# Fitting an antibody to a low-complexity cyanobacterial protein

A surface that mixes acidic, basic and greasy side chains poses an awkward chemical problem. Covering it strips water from charged groups, and a binder has to repay that cost while also fitting the nonpolar patches between them. The target here, a low-complexity protein from Cyanobacteriota, offered such a surface to an antibody Fv.

Target sequence: MTFPSHAALTKAELLDRYAKGDRNFEQSHLQDTDMQGVSLHGIDLSESILTHINFSGSDLRGADLGWADLSRANLEKVDFRGAILTRADLSYANLRGANLLKADLSLAKLDHTKLSGTIMPDGSVNQ

Starting Fv: VH: QVQLVQSGAEVKKPGSSVKVSCKASGGSFSSYPIHWVRQAPGQGLEYLGYIYPYFGATNYNEKFKGRVTITADKSTSTAYMELSSLRSEDTAVYYCARDVNEPGQPRSQYWGQGTMVTVSS VL: DVVMTQSPLSLPVTLGQPASISCRSSQSLQLSITNNALYWFQQRPGQSPRRLIYKAYRRFSGVPDRFSGSGSGTDFTLKISRVEAEDVGVYYCMQELKFPFTFGQGTKLEIK

Modelled complex:
């Protein structure tokens, strides 16, 4: 099986386009990228390949990450309030301290996901 | 490689229960939700519920009001759907289905062959 | 529950001609600019259903490019640009916005 044919995207290109108001980055290839501490609220990264991405401490409120491959990503302390994570692959991802309040995790893959201290979609804190 | 094999057809009396099994092979059983959907003869599809085998967490269609129970046995890679207090309108083919998203099988869905459950006196 | 309404329910088509199936939802299925929680399924005679389209317009792997989806919000369309004999079957839309996930009534595609 081949992945979608979208061109690889650099952090600098993404941030420049985002600053100019672009929000559609579906099917992007950003695996292994250091995206620590960025503000990308409302971004559409649905269906993207984000394996091993470092989003720690980033603002992803209302982001669309549906169907994305976030396996083994560092998502520590990410703000995911209201984010769409439906059918995302979060296996082996680090979500410690992330805020998922009102996020949609329907049908997401969560095996071996690290959830200690995570605020869950219903507002409870996972211990 | 992923395959879902369901238990055989059943004929049941009104008021009884049925338990349909769905054995998964290929891929990690616990990593993906298992869905249950039914189809009455000549009719459309109706969603019953699903289970996350990793957590054992379920979500049920409220229409069935506690008549449906979905379980999973990770040691045998088998999911079960039990429907109690059977009525003639429960006559249907019952399907299990499973999503898989692996490098060799991205965004794939596999369905069991279906289990015909006939409710008659 | 979100009600899904398909039209037509029966669709006889000449081989090689286009086909179009409508689906309307009782609520908006739009999650984001590009993401509507709308699927299309195909069920060939005697077979289990299979998925054709997700996000209203995106084809699943192995689905021929003659199948296309469009629409957003509450109104959606599945098109087959040139119907082939293997396309005979029943087509369903399904919403995945709110559990229980619900299907349209189905559209039976037949070759005339």
């Amino acid at each position: 099986m081949t992945f979608p044919s979208h061109a690889a995207l650099t952090k600098a290109e993404l941030l420049d386009r985002y600053a100019k108001g672009d929000r559609n980055f579906e099917q992007s290839h950003l695996q292994d990228t250091d995206m620590q501490g960025v503000s990308l609220h409302g971004i559409d990264l649905s269906e993207s390949i984000l394996t091993h991405i470092n989003f720690s401490g980033s603002d992803l409120r209302g982001a669309d990450l549906g169907w994305a491959d976030l396996s083994r990503a560092n998502l520590e302390k990410v703000d995911f309030r209201g984010a769409i994570l439906t059918r995302a692959d979060l296996s082996y991802a680090n979500l410690r301290g992330a805020n998922l309040l009102k996020a949609d995790l329907s049908l997401a893959k969560l095996d071996h996901t690290k959830l200690s201290g995570t605020i869950m979609p219903d507002g409870s804190v996972n211990q | 490689q992923v395959q879902l094999v369901q238990s055989g057809a059943e004929v049941k009396k009104p008021g009884s229960s049925v338990k349909v099994s769905c054995k998964a092979s290929g891929g990690s059983f616990s990593s993906y939700p298992i869905h249950w959907v039914r189809q009455a003869p000549g009719q459309g599809l109706e969603y019953l519920g699903y289970i996350y085998p990793y957590f054992g967490a379920t979500n049920y269609n409220e229409k069935f009001k506690g008549r449906v129970t979905i379980t999973a046995d990770k040691s045998t890679s088998t999911a079960y759907m039990e429907l109690s207090s059977l009525r003639s309108e429960d006559t249907a083919v019952y399907y299990c289905a499973r999503d898989v998203n692996e490098p060799g099988q991205p965004r794939s869905q596999y369905w069991g062959q279906g289990t015909m459950v006939t409710v008659s006196s | 529950d979100v009600v899904m309404t398909q039209s037509p329910l029966s669709l006889p088509v000449t081989l090689g001609q286009p086909a179009s199936i409508s689906c309307r939802s009782s609520q908006s299925l739009q999650l984001s600019i590009t993401n509507n929680a709308l699927y299309w399924f195909q069920q060939r005679p005697g077979q289990s259903p299979r998925r054709l389209i997700y996000k209203a317009y995106r084809r699943f792997s192995g689905v021929p490019d003659r199948f296309s989806g469009s629409g957003s919000g509450t109104d959606f369309t599945l098109k087959i640009s040139r119907v082939e004999a293997e396309d005979v079957g029943v087509y369903y839309c399904m919403q995945e916005l709110k559990f229980p996930f619900t299907f349209g009534q189905g559209t039976k595609l037949e070759i005339k």

Every structure and outcome below was computed from a model of the interface, and none was measured. H: and L: mark the binder's heavy and light chains, and unprefixed residues belong to the target. Numbering runs sequentially along each chain. Each design was compared with its parent, the best design up to that point.

## H:E102K

Given H:E102K, the design was expected to fall short of its parent in binding the target. The substitution reversed a charge in CDR-H3. Neither this design nor the starting Fv could be placed reliably on the target, so no contact explained the drop. The starting Fv remained the parent.

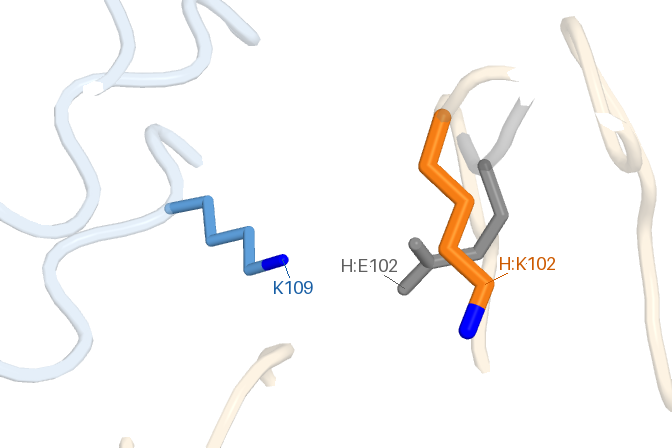
H:E102K is shown with target K109, with the old side chain in gray, the new one in orange and the target in blue. Throughout, dashed lines are the polar contacts of just the one model drawn; the discussion ignores those that don't recur across predictions.

## H:Y50F, L:L31F and L:F101S

With H:Y50F, L:L31F and L:F101S present, the binder's hold was predicted to loosen. These removed a hydroxyl from CDR-H2, enlarged a hydrophobic side chain in CDR-L1 and took a ring out of CDR-L3. The binding geometry was still uncertain, leaving the cause unknown, and none was kept.

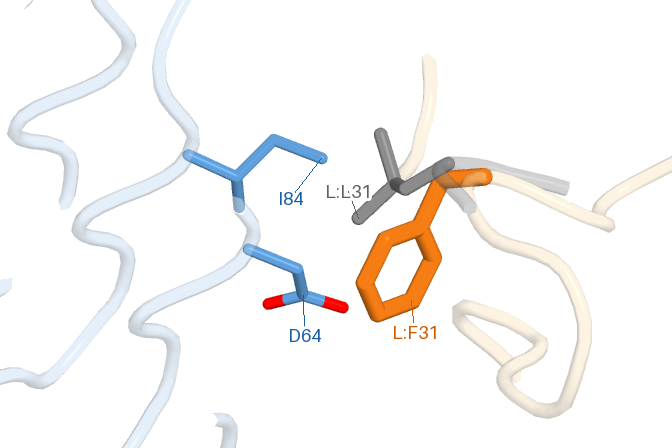
L:L31F is shown with target D64 and I84.

## H:S31D, H:Y54N and L:Y57R

Together, H:S31D, H:Y54N and L:Y57R seemed to help predicted binding greatly. The Fv now settled into a defined position, where L:R57 in CDR-L2 formed a salt bridge with E26. H:D31 in CDR-H1 rested against D111 despite their like charges, while H:N54 in CDR-H2 found no lasting partner.

The new charge pair offered a plausible explanation, but the three effects could not be separated. This design became the parent.

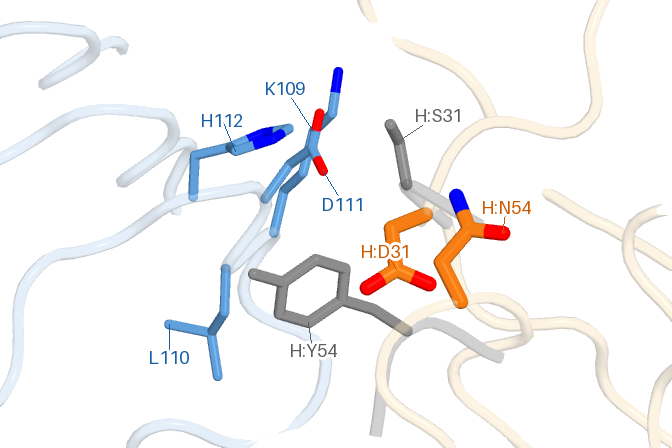
H:S31D and H:Y54N appear with target K109, L110, D111 and H112.

## H:Y52L and L:T34I

When the binder carried H:Y52L and L:T34I, its computed affinity fell sharply. In the parent, H:Y52 lay against L107 and A108 and hydrogen-bonded to their backbone, while L:T34 hydrogen-bonded to E26 and D44.

Both replacements lacked a hydroxyl, and the model no longer found a convincing complex. Lost hydrogen bonds were a likely cause, though either substitution could have dominated. Both were dropped.

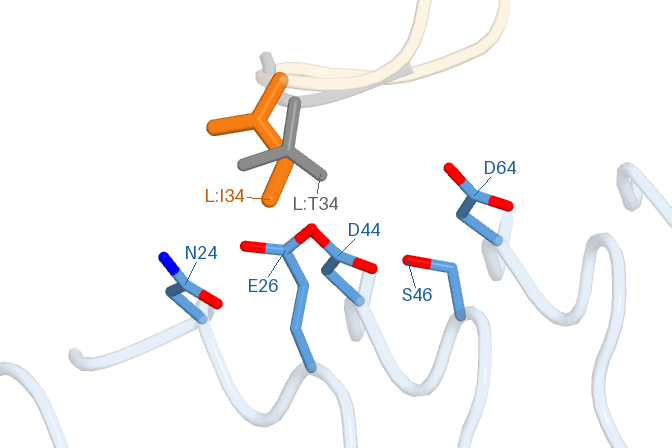
L:T34I is overlaid on the parent's pose with target N24, E26, D44, S46 and D64.

## H:P33Y and L:R58K

My read on H:P33Y with L:R58K was a probable large gain in modelled affinity. H:P33 had touched L107. The tyrosine kept that contact and added a hydrogen bond to the backbone of A108, which a proline side chain cannot make. Nearby, H:Y52 left L107 and shifted its backbone hydrogen bonding from L107 and A108 to L110, while H:R107 came to rest against W67.

L:K58 preserved the arginine's salt bridges with E26 and E47 but lost its close packing against E47. Both substitutions were carried forward.

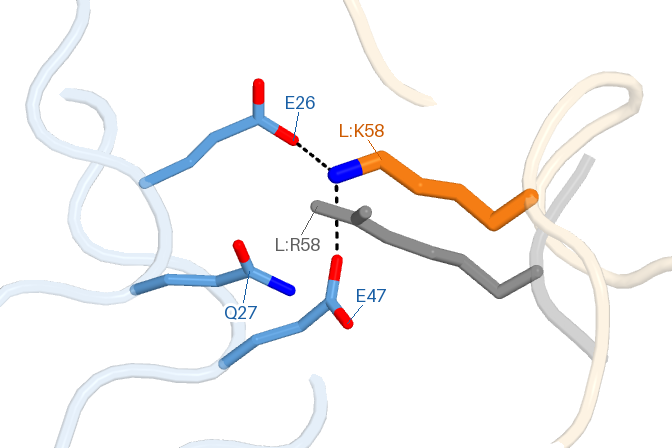
L:R58K is shown with target E26, Q27 and E47.

## L:K58R

With L:K58R in place, predicted binding rose. Both side chains paired with E26 and E47, but arginine also packed against Q27 and E47, suggesting that its broad guanidinium group fitted this patch better. Elsewhere, L:R57 regained its bridge to E26, L:F60 met W67, and H:R107 hydrogen-bonded to the W67 backbone.

This reversion became the parent. It also isolated H:P33Y as the source of the preceding gain.

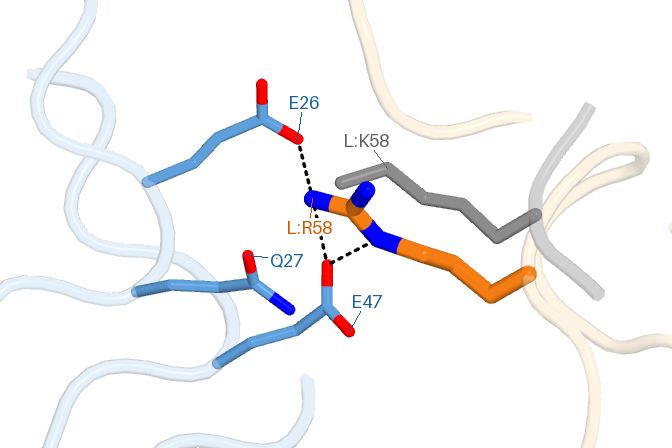
L:K58R is shown with target E26, Q27 and E47.

## L:L31R

Given L:L31R, the design was expected to bind about as well as its parent. The leucine had leaned on I84. Arginine kept that contact, perhaps through its hydrocarbon stem, and also reached T86, but its charge found no salt-bridge partner. The parent kept its leucine.

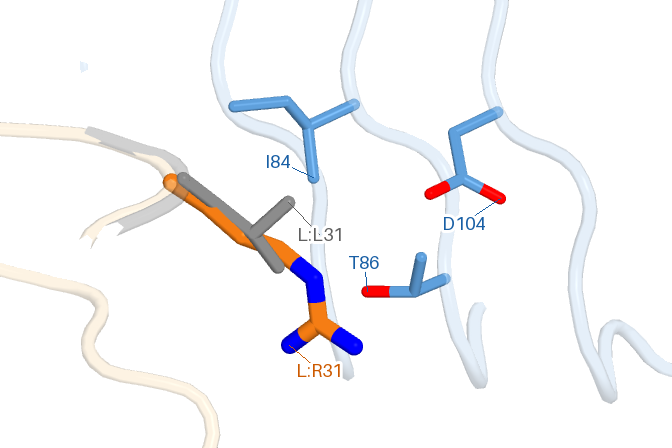
L:L31R appears with target I84, T86 and D104.

## H:D99N, H:R107T and L:Y54G

Once H:D99N, H:R107T and L:Y54G were present, the binder's hold was predicted to loosen drastically. In the parent's CDR-H3, H:D99 formed a salt bridge with R87, while H:R107 lay against E47 and W67 and hydrogen-bonded to the W67 backbone. The framework residue L:Y54 also packed against E47 and W67, with a hydrogen bond to E47.

Without those charges and that ring, no dependable binding geometry remained. The blame could not be divided among the substitutions, and the parent stood.

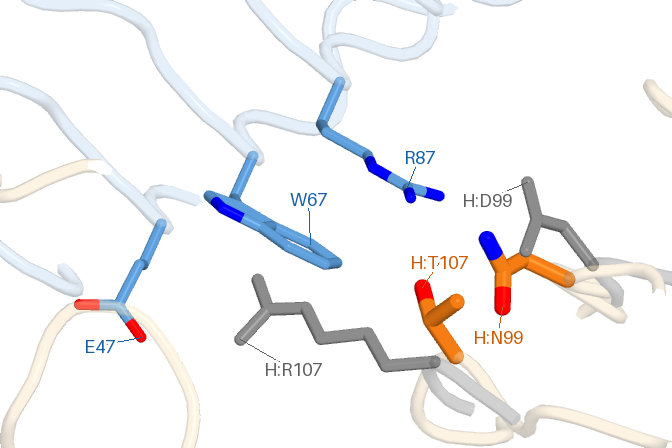
H:R107T and H:D99N are overlaid on the parent's pose with target E47, W67 and R87.

## H:F55L

H:F55L seemed not to matter for predicted binding. The CDR-H2 phenylalanine had rested on L110, which the smaller leucine only grazed, and L:T34 picked up a hydrogen bond to E26. Either the ring contributed little or the changes offset each other. The substitution was not kept.

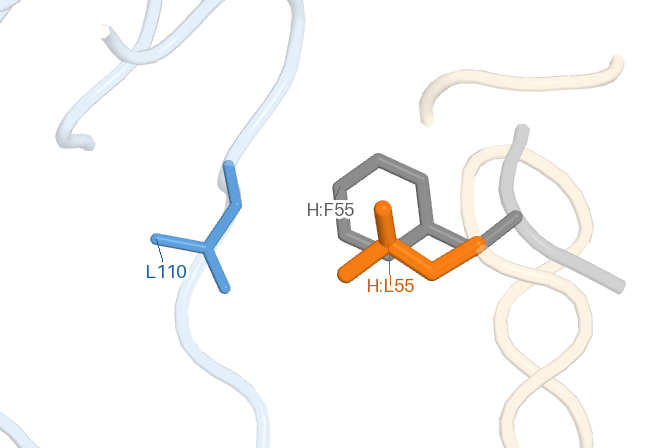
H:F55L is shown with target L110.

## L:E96Q

When the binder carried L:E96Q, its computed affinity fell steeply. This CDR-L3 glutamate had formed a salt bridge with R87 and touched L107, whereas glutamine made only a hydrogen bond to R87. The heavy chain also lost the packing of H:D31 against D111 and H:Y52 against L110, along with the hydrogen bond from H:R107 to the W67 backbone.

Because glutamine is nearly the same size as glutamate, the missing charge was the likeliest cause. The parent was retained.

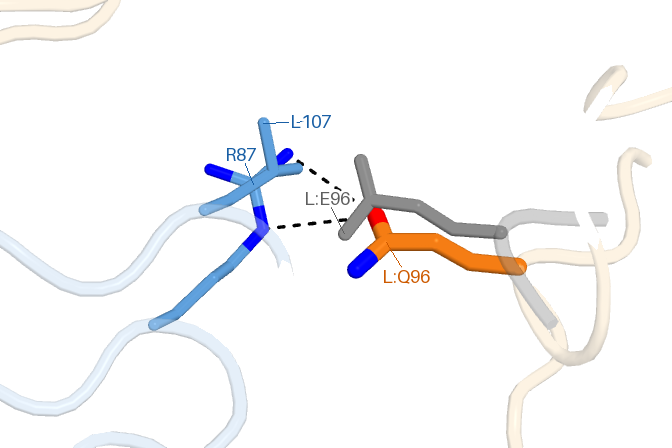
L:E96Q appears with target R87 and L107.

## H:N54Y

I read H:N54Y as a probable gain in modelled affinity. In the parent, the asparagine had by now found a hydrogen bond to D111. Tyrosine traded it for packing against D111 and H112, plus a hydrogen bond to the H112 backbone. Its longer reach and larger surface probably suited this target loop better. The design became the parent, restoring the starting residue.

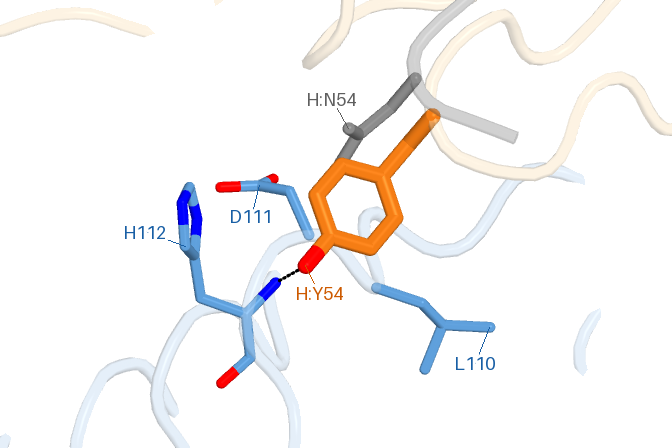
H:N54Y is shown with target L110, D111 and H112.

## L:S32Y

With L:S32Y in place, predicted binding fell. The CDR-L1 serine had sat against D64 and hydrogen-bonded to it. Tyrosine spread across G62, D64 and I84 and bonded to the G62 backbone instead, while H:R107 gained packing and a salt bridge with E47. The added contacts apparently did not repay the loss of a well-placed hydroxyl beside D64, and serine stayed.

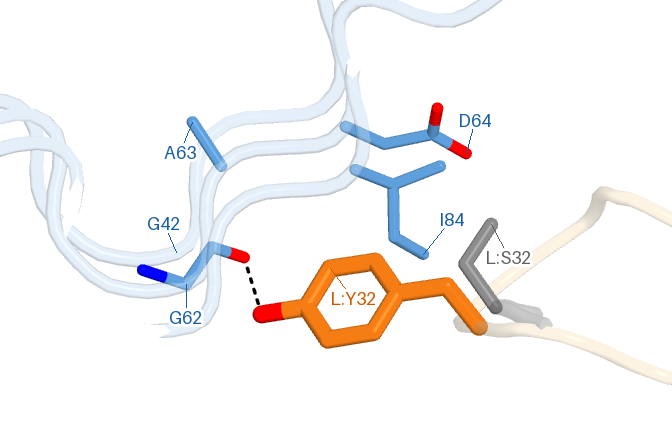
L:S32Y appears with target G42, G62, A63, D64 and I84.

## L:N35R

Given L:N35R, the design was expected to bind less well than its parent. The asparagine had hydrogen-bonded to D64, but arginine bonded to T86 instead of pairing with that acid. Although H:R107 gained packing and a salt bridge with E47, L:R57 lost its bridge to E26, and L:L31 and L:R58 no longer packed against I84 and E47, respectively. Arginine may have been too long for this spot, and it was not kept.

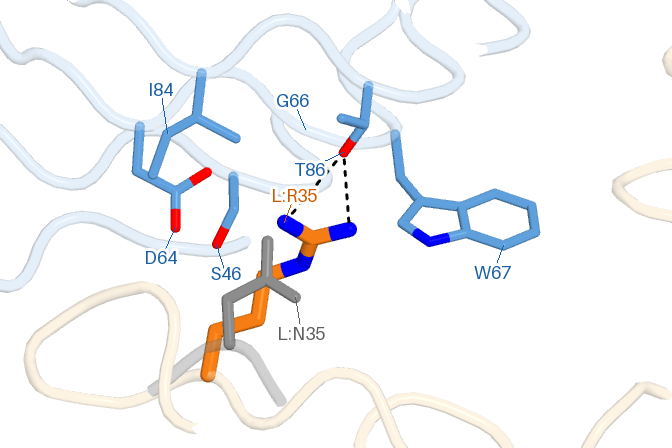
L:N35R is shown with target residues including D64, W67, I84 and T86.

## H:Y54L, L:L31I and L:R58G

With H:Y54L, L:L31I and L:R58G present, the binder's hold was predicted to loosen severely. These removed the ring beside D111 and H112, reshaped the side chain against I84, and deleted the one bridging E26 and E47. The Fv could no longer be placed with confidence. Losing the arginine was a reasonable suspect, but its effect was not isolated, and the parent stood.

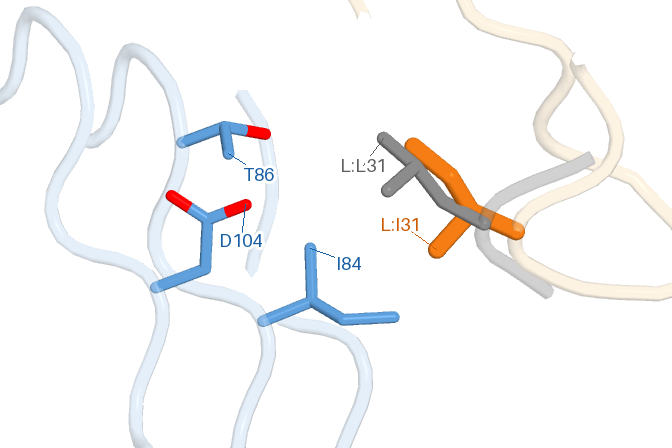
L:L31I is overlaid on the parent's pose with target I84, T86 and D104.

## The resulting Fv

The best design was the one produced by H:N54Y. After both reversions, it differed from the start by H:S31D, H:P33Y and L:Y57R. It had a confidently modelled interface and was predicted to bind far better than the starting Fv.

Final Fv: VH: QVQLVQSGAEVKKPGSSVKVSCKASGGSFSDYYIHWVRQAPGQGLEYLGYIYPYFGATNYNEKFKGRVTITADKSTSTAYMELSSLRSEDTAVYYCARDVNEPGQPRSQYWGQGTMVTVSS VL: DVVMTQSPLSLPVTLGQPASISCRSSQSLQLSITNNALYWFQQRPGQSPRRLIYKARRRFSGVPDRFSGSGSGTDFTLKISRVEAEDVGVYYCMQELKFPFTFGQGTKLEIK

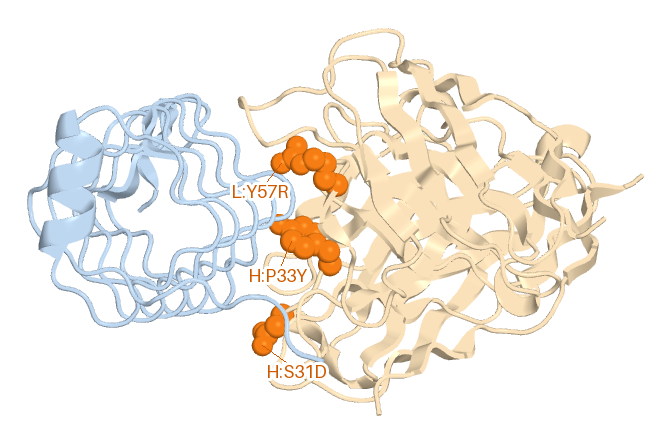
The whole final complex shows the target in pale blue and the binder in pale orange, with side chains that differ from the start as orange spheres.

## What this target wanted

The predictions favored matching charge patch by patch. E26 and E47 were met by L:K55, L:R57 and L:R58, with arginine preferred over lysine at the last position. R87 paired with H:D99 and L:E96, and the case for an acid was clearest at L:E96.

They also favored tyrosines that could both pack and hydrogen-bond to the backbone from L107 to H112. H:Y33 and H:Y54 had the most direct support, with H:Y52 playing a similar role. W67 was covered by H:R107 and the rings of L:Y39, L:Y54 and L:F60. Beside D64, the small polar L:S32 and L:N35 did better than the bulky replacements tried, while L:L31 and H:F55 each tolerated a change.

The things to avoid were neutralizing the partners of R87, crowding D64 and, judging only from combined substitutions, stripping hydroxyls or charges from the interface. Extra contacts alone did not guarantee better predicted binding.